# Reading a minibinder's interface with aspartate kinase

The target is an aspartate kinase, possibly a single domain of it, from the bacterial candidate phyla. Its site combines exposed strands with neighboring helices and loops.

Target sequence: MKIRLRNKISRVVLKGVKDRPGIAAKIFTTLGEHGFGIENISETGLSRGRADISFTILDRDLEEVVSLLKTRIASYGAEEVKVDRDVVEIMIRGKDANRPGMAGKVFAILGGLGINIEMITTALNTLTMVIQRNRADEALKALNRRFGDSS

Starting 70-residue minibinder: GNSVEVSEEDYEQAMAIADKYGFTAQIVISVNSETGEARVKYLLIPKDPNDKRLYFMRFDNGKPIVLGLS

A model of the two together, with the target as the first chain:
């Protein structure tokens, strides 16, 4: 499998969003209509009917996205907007990269090394993870050893 | 370091449900910031690019639950 790192991204978390029907769709429709490329979408349920909604965005779009979300924070019922600039994306591309067994293996490999994973997501023939920037080289080395092409 | 187990049965069911309703499904593994616990969900995205709906789905003992947040 081929493995790629992208490092000019940031993670944005809309924290404590009230759990209402359609709120995630509302948020991402608004961002998409402003022309922002939103990737690596996740949702984490919290107590009291709230959830965190997170995604990644290109660094060049970060300031505008954060400003737009903060302007609308009350309409989303959210508590705050958090930003983490110290992340990277690692993408594994290849046949069956999106299968359940693959996701489990990646989580186990990096978890076994004590490398925090913010999220793992899949798409057609791809698996993508968002991890701490300062562990990127170690993670990439371990993943290449296990899944990298050796021709 | 504990691994997260992604059920093959849940995956196949999620793909089938998504496809039946004109969606694709992506595995999403995320970590709860309050507890540190990793959870498996499925993000449902419409195949039609003009359809802006999004849903999250999880499984509870093999039963699919569509999350009302999206």
């Amino acid at each position: 499998m081929k493995i790629r790192l992208r490092n000019k991204i940031s993670r944005v978390v809309l924290k404590g969003v009230k759990d209402r029907p359609g709120i995630a769709a509302k948020i991402f429709t608004t961002l998409g209509e402003h022309g922002f490329g939103i990737e690596n979408i996740s949702e984490t349920g919290l107590s009291r009917g709230r959830a965190d909604i997170s995604f990644t965005i290109l660094d060049r779009d970060l300031e505008e996205v954060v400003s737009l979300l903060k302007t609308r924070i009350a309409s989303y019922g959210a508590e705050e907007v958090k930003v983490d600039r110290d992340v990277v994306e690692i993408m594994i591309r290849g046949k069956d990269a999106n299968r359940p067994g693959m996701a489990g293996k990646v989580f186990a490999i990096l978890g076994g090394l004590g490398i925090n994973i913010e999220m793992i997501t899949t798409a057609l023939n791809t698996l993508t993870m968002v991890i701490q920037r300062n562990r990127a080289d170690e993670a990439l080395k371990a993943l290449n050893r296990r899944f990298g092409d050796s021709s | 370091g504990n691994s997260v187990e992604v059920s093959e049965e849940d995956y196949e069911q999620a793909m089938a449900i998504a496809d039946k309703y004109g969606f694709t499904a992506q595995i999403v593994i995320s970590v709860n910031s309050e507890t540190g616990e990793a959870r498996v969900k499925y993000l449902l995205i419409p195949k039609d690019p003009n359809d802006k709906r999004l849903y999250f789905m999880r499984f509870d003992n093999g039963k699919p639950i569509v999350l009302g947040l999206s």

All structures and binding changes here come from computational prediction rather than laboratory measurement. Substitutions are always in the binder, and each variant is built on and compared with the best design so far.

## Variant 1

Binder Val4 rests on target Phe107, while binder Leu69, in the tail, only grazes the target. Would p.Val4Ile with p.Leu69Ile bind better or worse? Neither: predicted binding is about the same, so neither is kept. Both isoleucines play much the same roles as their predecessors.

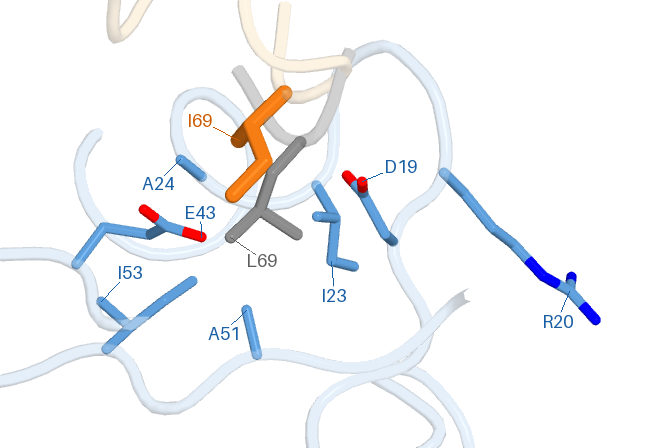
p.Leu69Ile near target Asp19, Arg20 and Ile23, with the old side chain gray, the new one orange and target residues blue. Here and below, any dashes link polar atoms that lie close in one sampled model; a bond that most other predictions lack is treated as absent in the text.

## Variant 2

In the binder's first strand, Gln26 hydrogen-bonds to target Thr121, and Ile29 lies against target Phe107 and Ile120. Does p.Gln26Asn with p.Ile29Phe make a stronger binder? No, it is predicted to be weaker. The ring adds target Ala103, but the shorter asparagine bonds to target Thr122 instead. Lost bonds to Thr121 may outweigh the extra packing.

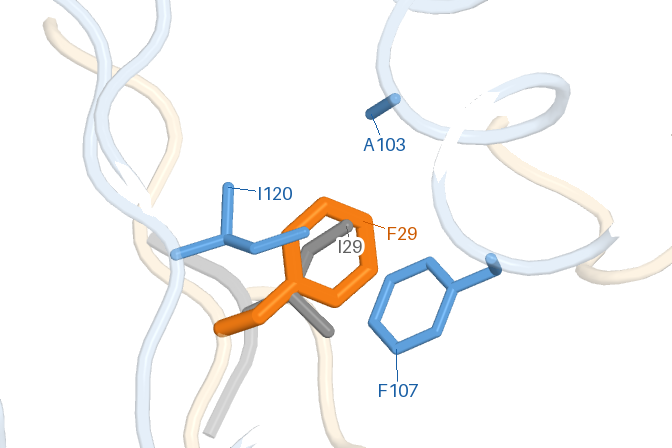
p.Ile29Phe beside target Ala103, Phe107 and Ile120.

## Variant 3

On the binder's strands, Ser30 hydrogen-bonds to target Thr44, and Lys41 forms a salt bridge with target Glu43. Are p.Ser30Ala and p.Lys41Asn likely to reinforce the interaction? Yes, the prediction improves, and both carry forward.

Alanine gives up serine's bond, while asparagine hydrogen-bonds to Glu43's side chain and backbone. The binder's tail gains contacts with target Gly22 and Ala51, so the smaller side chains may let it settle closer.

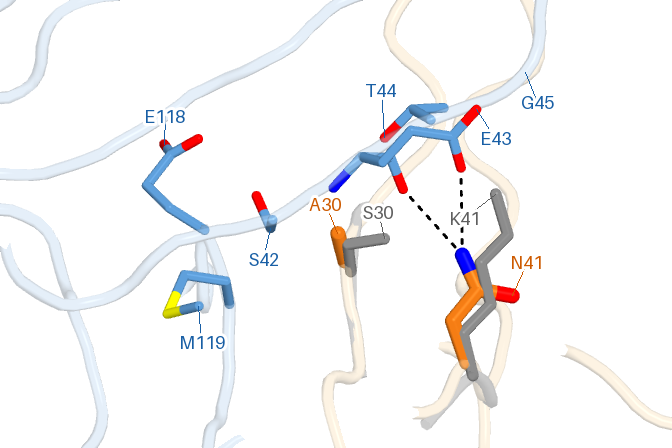
p.Ser30Ala and p.Lys41Asn near target Ser42, Glu43 and Thr44.

## Variant 4

Binder Val4 still meets target Phe107, but binder Leu69 now sits in a pocket including target Ile23, Ala51 and Ile53. Are p.Val4Ile and p.Leu69Ile expected to enhance or reduce affinity this time? They are expected to enhance it, and both stay. The isoleucines find no new partners; perhaps side-chain shape matters more once the tail is seated.

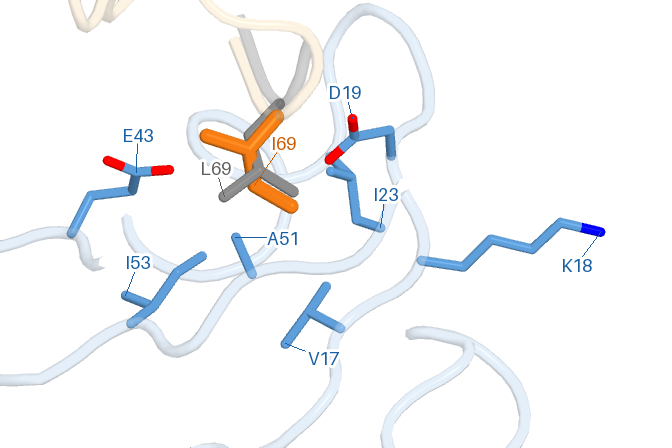
p.Leu69Ile among target Ile23, Ala51 and Ile53.

## Variant 5

Binder Ile4 touches target Phe107, and binder Ile27, in the first strand, touches target Pro100 and Thr122. Do p.Ile4Leu and p.Ile27Tyr hold the target more firmly? No, about as firmly in the prediction, so neither stays. Tyrosine adds packing and a bond to target Arg99's backbone, possibly offset by binder Ala38 leaving Phe107.

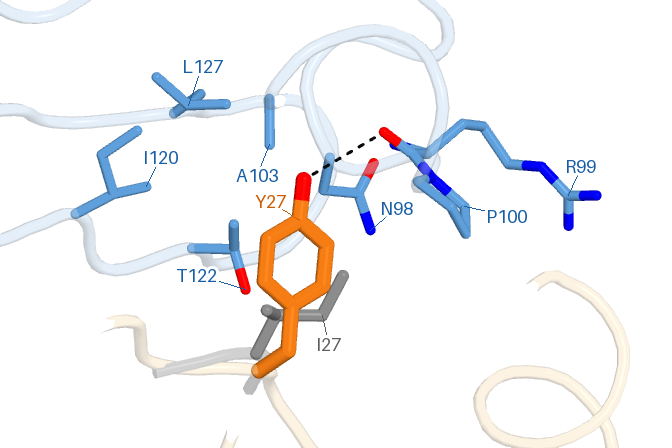
p.Ile27Tyr beside target Arg99, Pro100 and Thr122.

## Variant 6

Binder Ser3 skims target Phe107, and binder Asn32 skims target Thr44 and Gly45. Would p.Ser3Asn with p.Asn32Tyr bind better or worse? Far worse, by prediction. Asparagine remains peripheral, while tyrosine packs against Thr44 and Gly45 and adds a hydrogen bond. These contacts do not explain the loss.

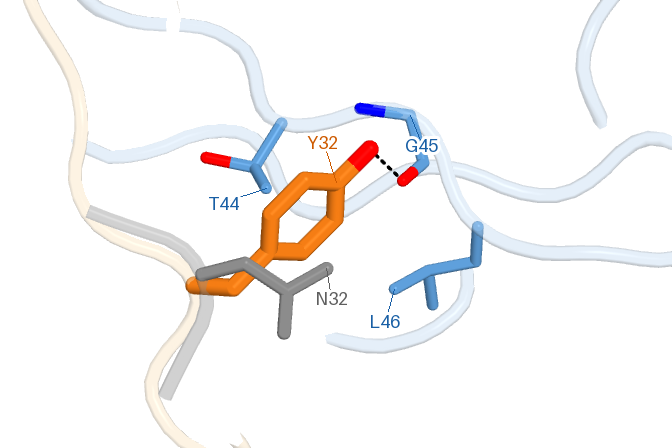
p.Asn32Tyr beside target Thr44, Gly45 and Leu46.

## Variant 7

On the binder's helix, Tyr11 hydrogen-bonds to target Asn98 and covers target Arg99 and Pro100; binder Ser70 pairs backbones with target Gly22. Does p.Tyr11His with p.Ser70Val make a stronger binder? No, predicted binding is far weaker. Histidine retains only Pro100, and valine keeps the backbone bond while neighboring Ile69 loses some pocket contacts. Either region could be responsible.

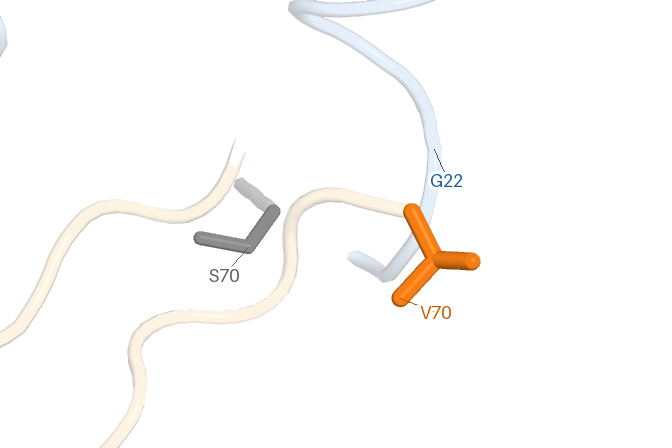
p.Ser70Val beside target Gly22, with the old binder laid onto the new pose.

## Variant 8

Binder Val28 rests on target Ser42, and binder Ser70 bonds to target Gly22. Are p.Val28His and p.Ser70Leu likely to reinforce the interaction? No, they are predicted to undermine it severely. Both gain contacts, but binder Asn41 loses its bonds to target Glu43. The bulkier histidine may disturb the adjacent strand's fit.

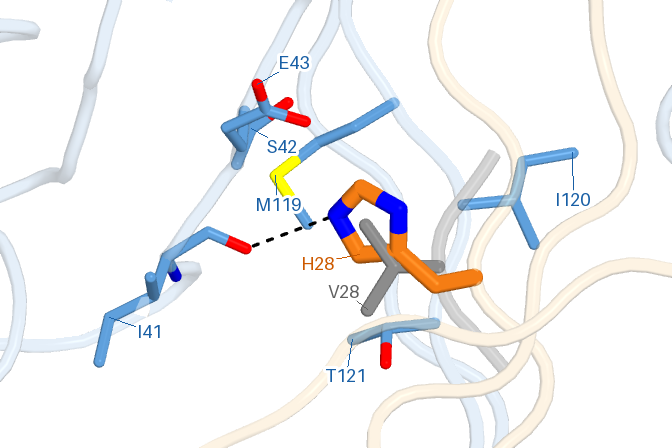
p.Val28His near target Ile41, Ser42 and Glu43.

## Variant 9

Binder Ser3 lies at the margin, whereas binder Ile27 sits against target Pro100 and Thr122. Should p.Ser3Asn with p.Ile27Ala enhance or reduce affinity? A large reduction is expected. Alanine keeps the backbone pairing but loses the packing, a plausible cost. However, p.Ser3Asn also appears in variant 6 and may contribute.

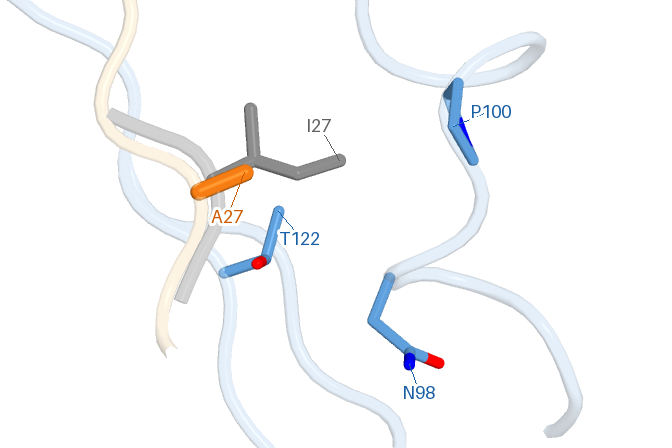
p.Ile27Ala near target Asn98, Pro100 and Thr122.

## Variant 10

Binder Ser3 brushes target Phe107, and Met57, in the binder's third strand, makes no lasting target contact. Do p.Ser3Thr and p.Met57Val hold the target more firmly? Yes, by prediction, and both carry forward.

Neither gains a contact, so the interface offers no clear explanation. These beta-branched side chains might steady the binder's own conformation.

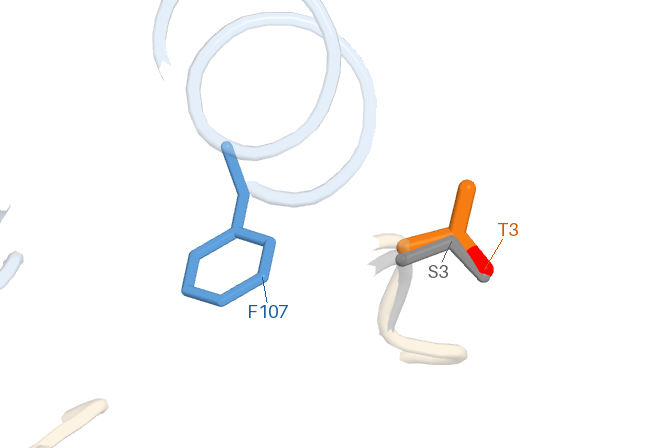
p.Ser3Thr beside target Phe107.

## Variant 11

Binder Ile4 meets target Phe107, and binder Phe56 lies across target Ile41, Ser42 and Glu43. Would p.Ile4Met with p.Phe56Lys bind better or worse? Far worse in the prediction, with no reliable placement of the binder. Exchanging a broad ring for a flexible, charged chain may remove an important packing surface.

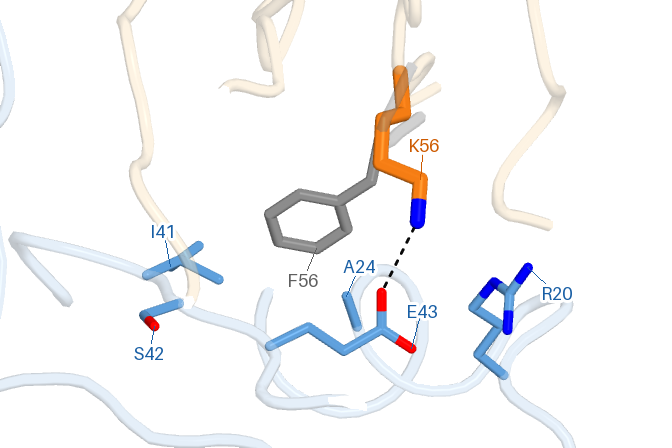
p.Phe56Lys near target Ile41, Ser42 and Glu43.

## Variant 12

Binder Glu8 forms a salt bridge with target Arg99 and, like binder Ile27, touches target Pro100. Does p.Glu8Ile with p.Ile27His make a stronger binder? No, it is predicted to be far weaker, and its contacts are uncertain. Removing the charge pair or putting a polar ring against proline could each hurt.

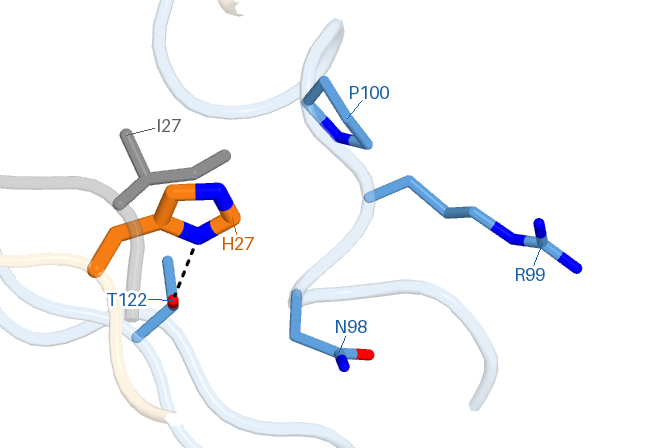
p.Ile27His near target Arg99, Pro100 and Thr122.

## Variant 13

Binder Glu12 also pairs with target Arg99, beside the patch that binder Ile27 covers. Are p.Glu12Pro and p.Ile27Phe likely to reinforce the interaction? No, predicted binding falls sharply, and no dependable arrangement emerges. Proline removes the charge and tends to break helices, making it the likelier cause, since variant 5 tolerates a ring at position 27.

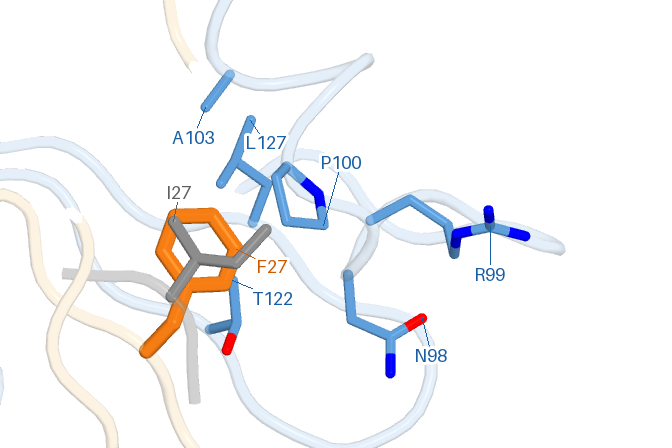
p.Ile27Phe near target Pro100, Ala103 and Thr122.

## Variant 14

Binder Ala30 scarcely reaches the target's strands, while binder Ile69 occupies the pocket by target Ile23. Should p.Ala30Ile with p.Ile69Phe enhance or reduce affinity? A reduction is expected. Both add packing, but binder Asn32 leaves target Thr44, and binder Gly68 loses its backbone bond to target Arg20. The added bulk may displace these neighbors.

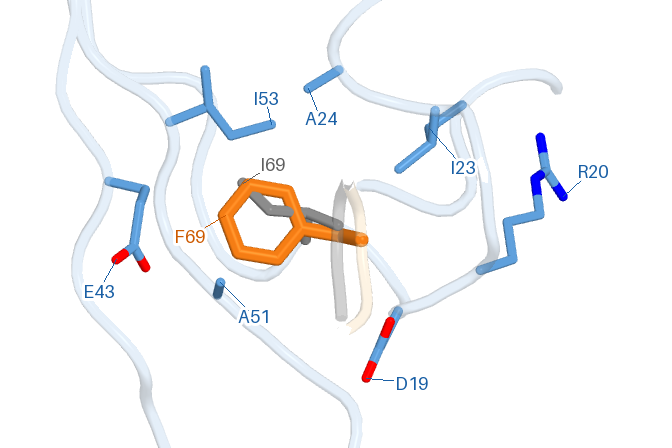
p.Ile69Phe among target Ile23, Ala24 and Ile53.

## Variant 15

Start again from the binder's lightly touching Ala30 and pocketed Ile69. Do p.Ala30Gly and p.Ile69Leu hold the target more firmly? No, less firmly, as modelled. Leucine stays in the pocket but loses target Asp19, and glycine's flexibility may loosen the binder's strand.

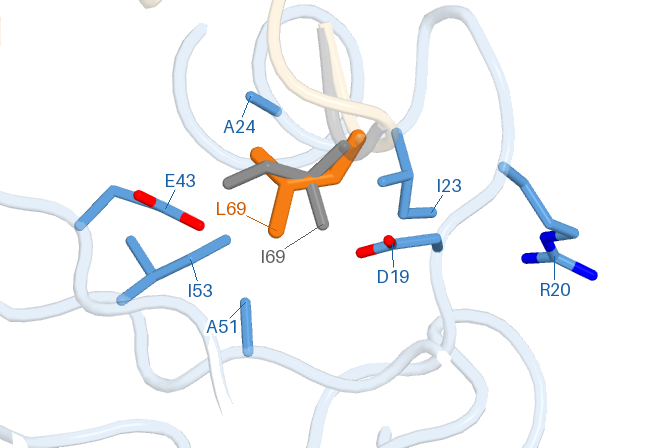
p.Ile69Leu among target Asp19, Ile23 and Ile53.

## Variant 16

Glu34, in a binder loop, has no consistent target partner; binder Leu43 touches target Ile41. Would p.Glu34Asp with p.Leu43Phe bind better or worse? Predicted binding is far worse. Aspartate gains salt bridges to target Lys15 and Lys82, and phenylalanine retains Ile41, so their contacts leave the decline unexplained.

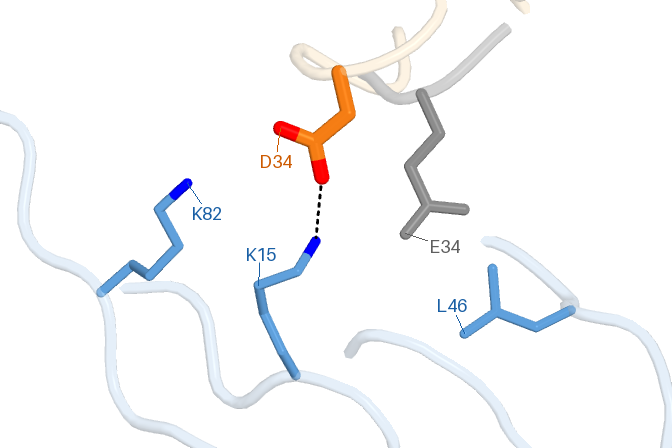
p.Glu34Asp near target Lys15, Leu46 and Lys82.

## Variant 17

Binder Ile29 meets target Phe107 and pairs backbones with target Ile120, while binder Ala30 makes only glancing contact. Does p.Ile29Phe with p.Ala30Lys make a stronger binder? No, it is predicted to be far weaker and cannot be placed with confidence. Two enlarged neighbors may crowd the strand pairing.

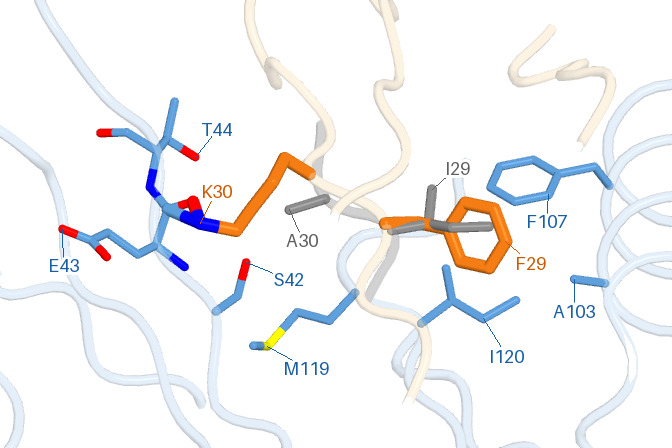
p.Ile29Phe and p.Ala30Lys near target Ser42, Phe107 and Ile120.

## What this target wants

The best design overall is variant 10, carrying p.Ser3Thr, p.Val4Ile, p.Ser30Ala, p.Lys41Asn, p.Met57Val and p.Leu69Ile. Its predicted binding is far better than the starting design's, and its interface is confidently modelled.

Final sequence: GNTIEVSEEDYEQAMAIADKYGFTAQIVIAVNSETGEARVNYLLIPKDPNDKRLYFVRFDNGKPIVLGIS

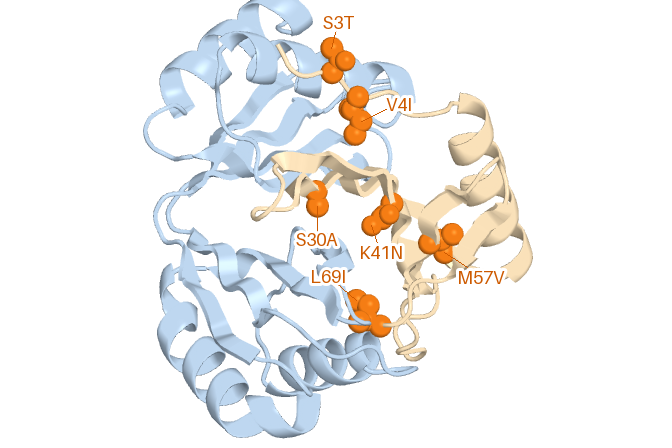
The final complex, with the target pale blue, the binder pale orange and side chains that differ from the start as orange spheres.

The predictions favor a binder strand that pairs with target Ile120 and Thr122, using isoleucines at binder positions 27 and 29 to cover target Pro100 and Phe107. Around target Arg99, they favor the binder's acidic Glu8 and Glu12 and aromatic Tyr11. Facing target Ser42 and Glu43, they favor compact Val28 and Ala30, hydrogen-bonding Asn41 and aromatic Phe56 on the binder. Nonpolar Ile4 and Ile69 secure the binder's ends, aided by backbone bonds from the tail.

They disfavor variants that enlarge binder positions 28 to 30, put glycine at 30, strip packing from 11, 27 or 56, or remove the helix's salt bridges. Because substitutions come in pairs, these individual preferences remain inferences. Added contacts alone do not ensure better predicted binding, and a neutral pair can deserve another try once its surroundings change.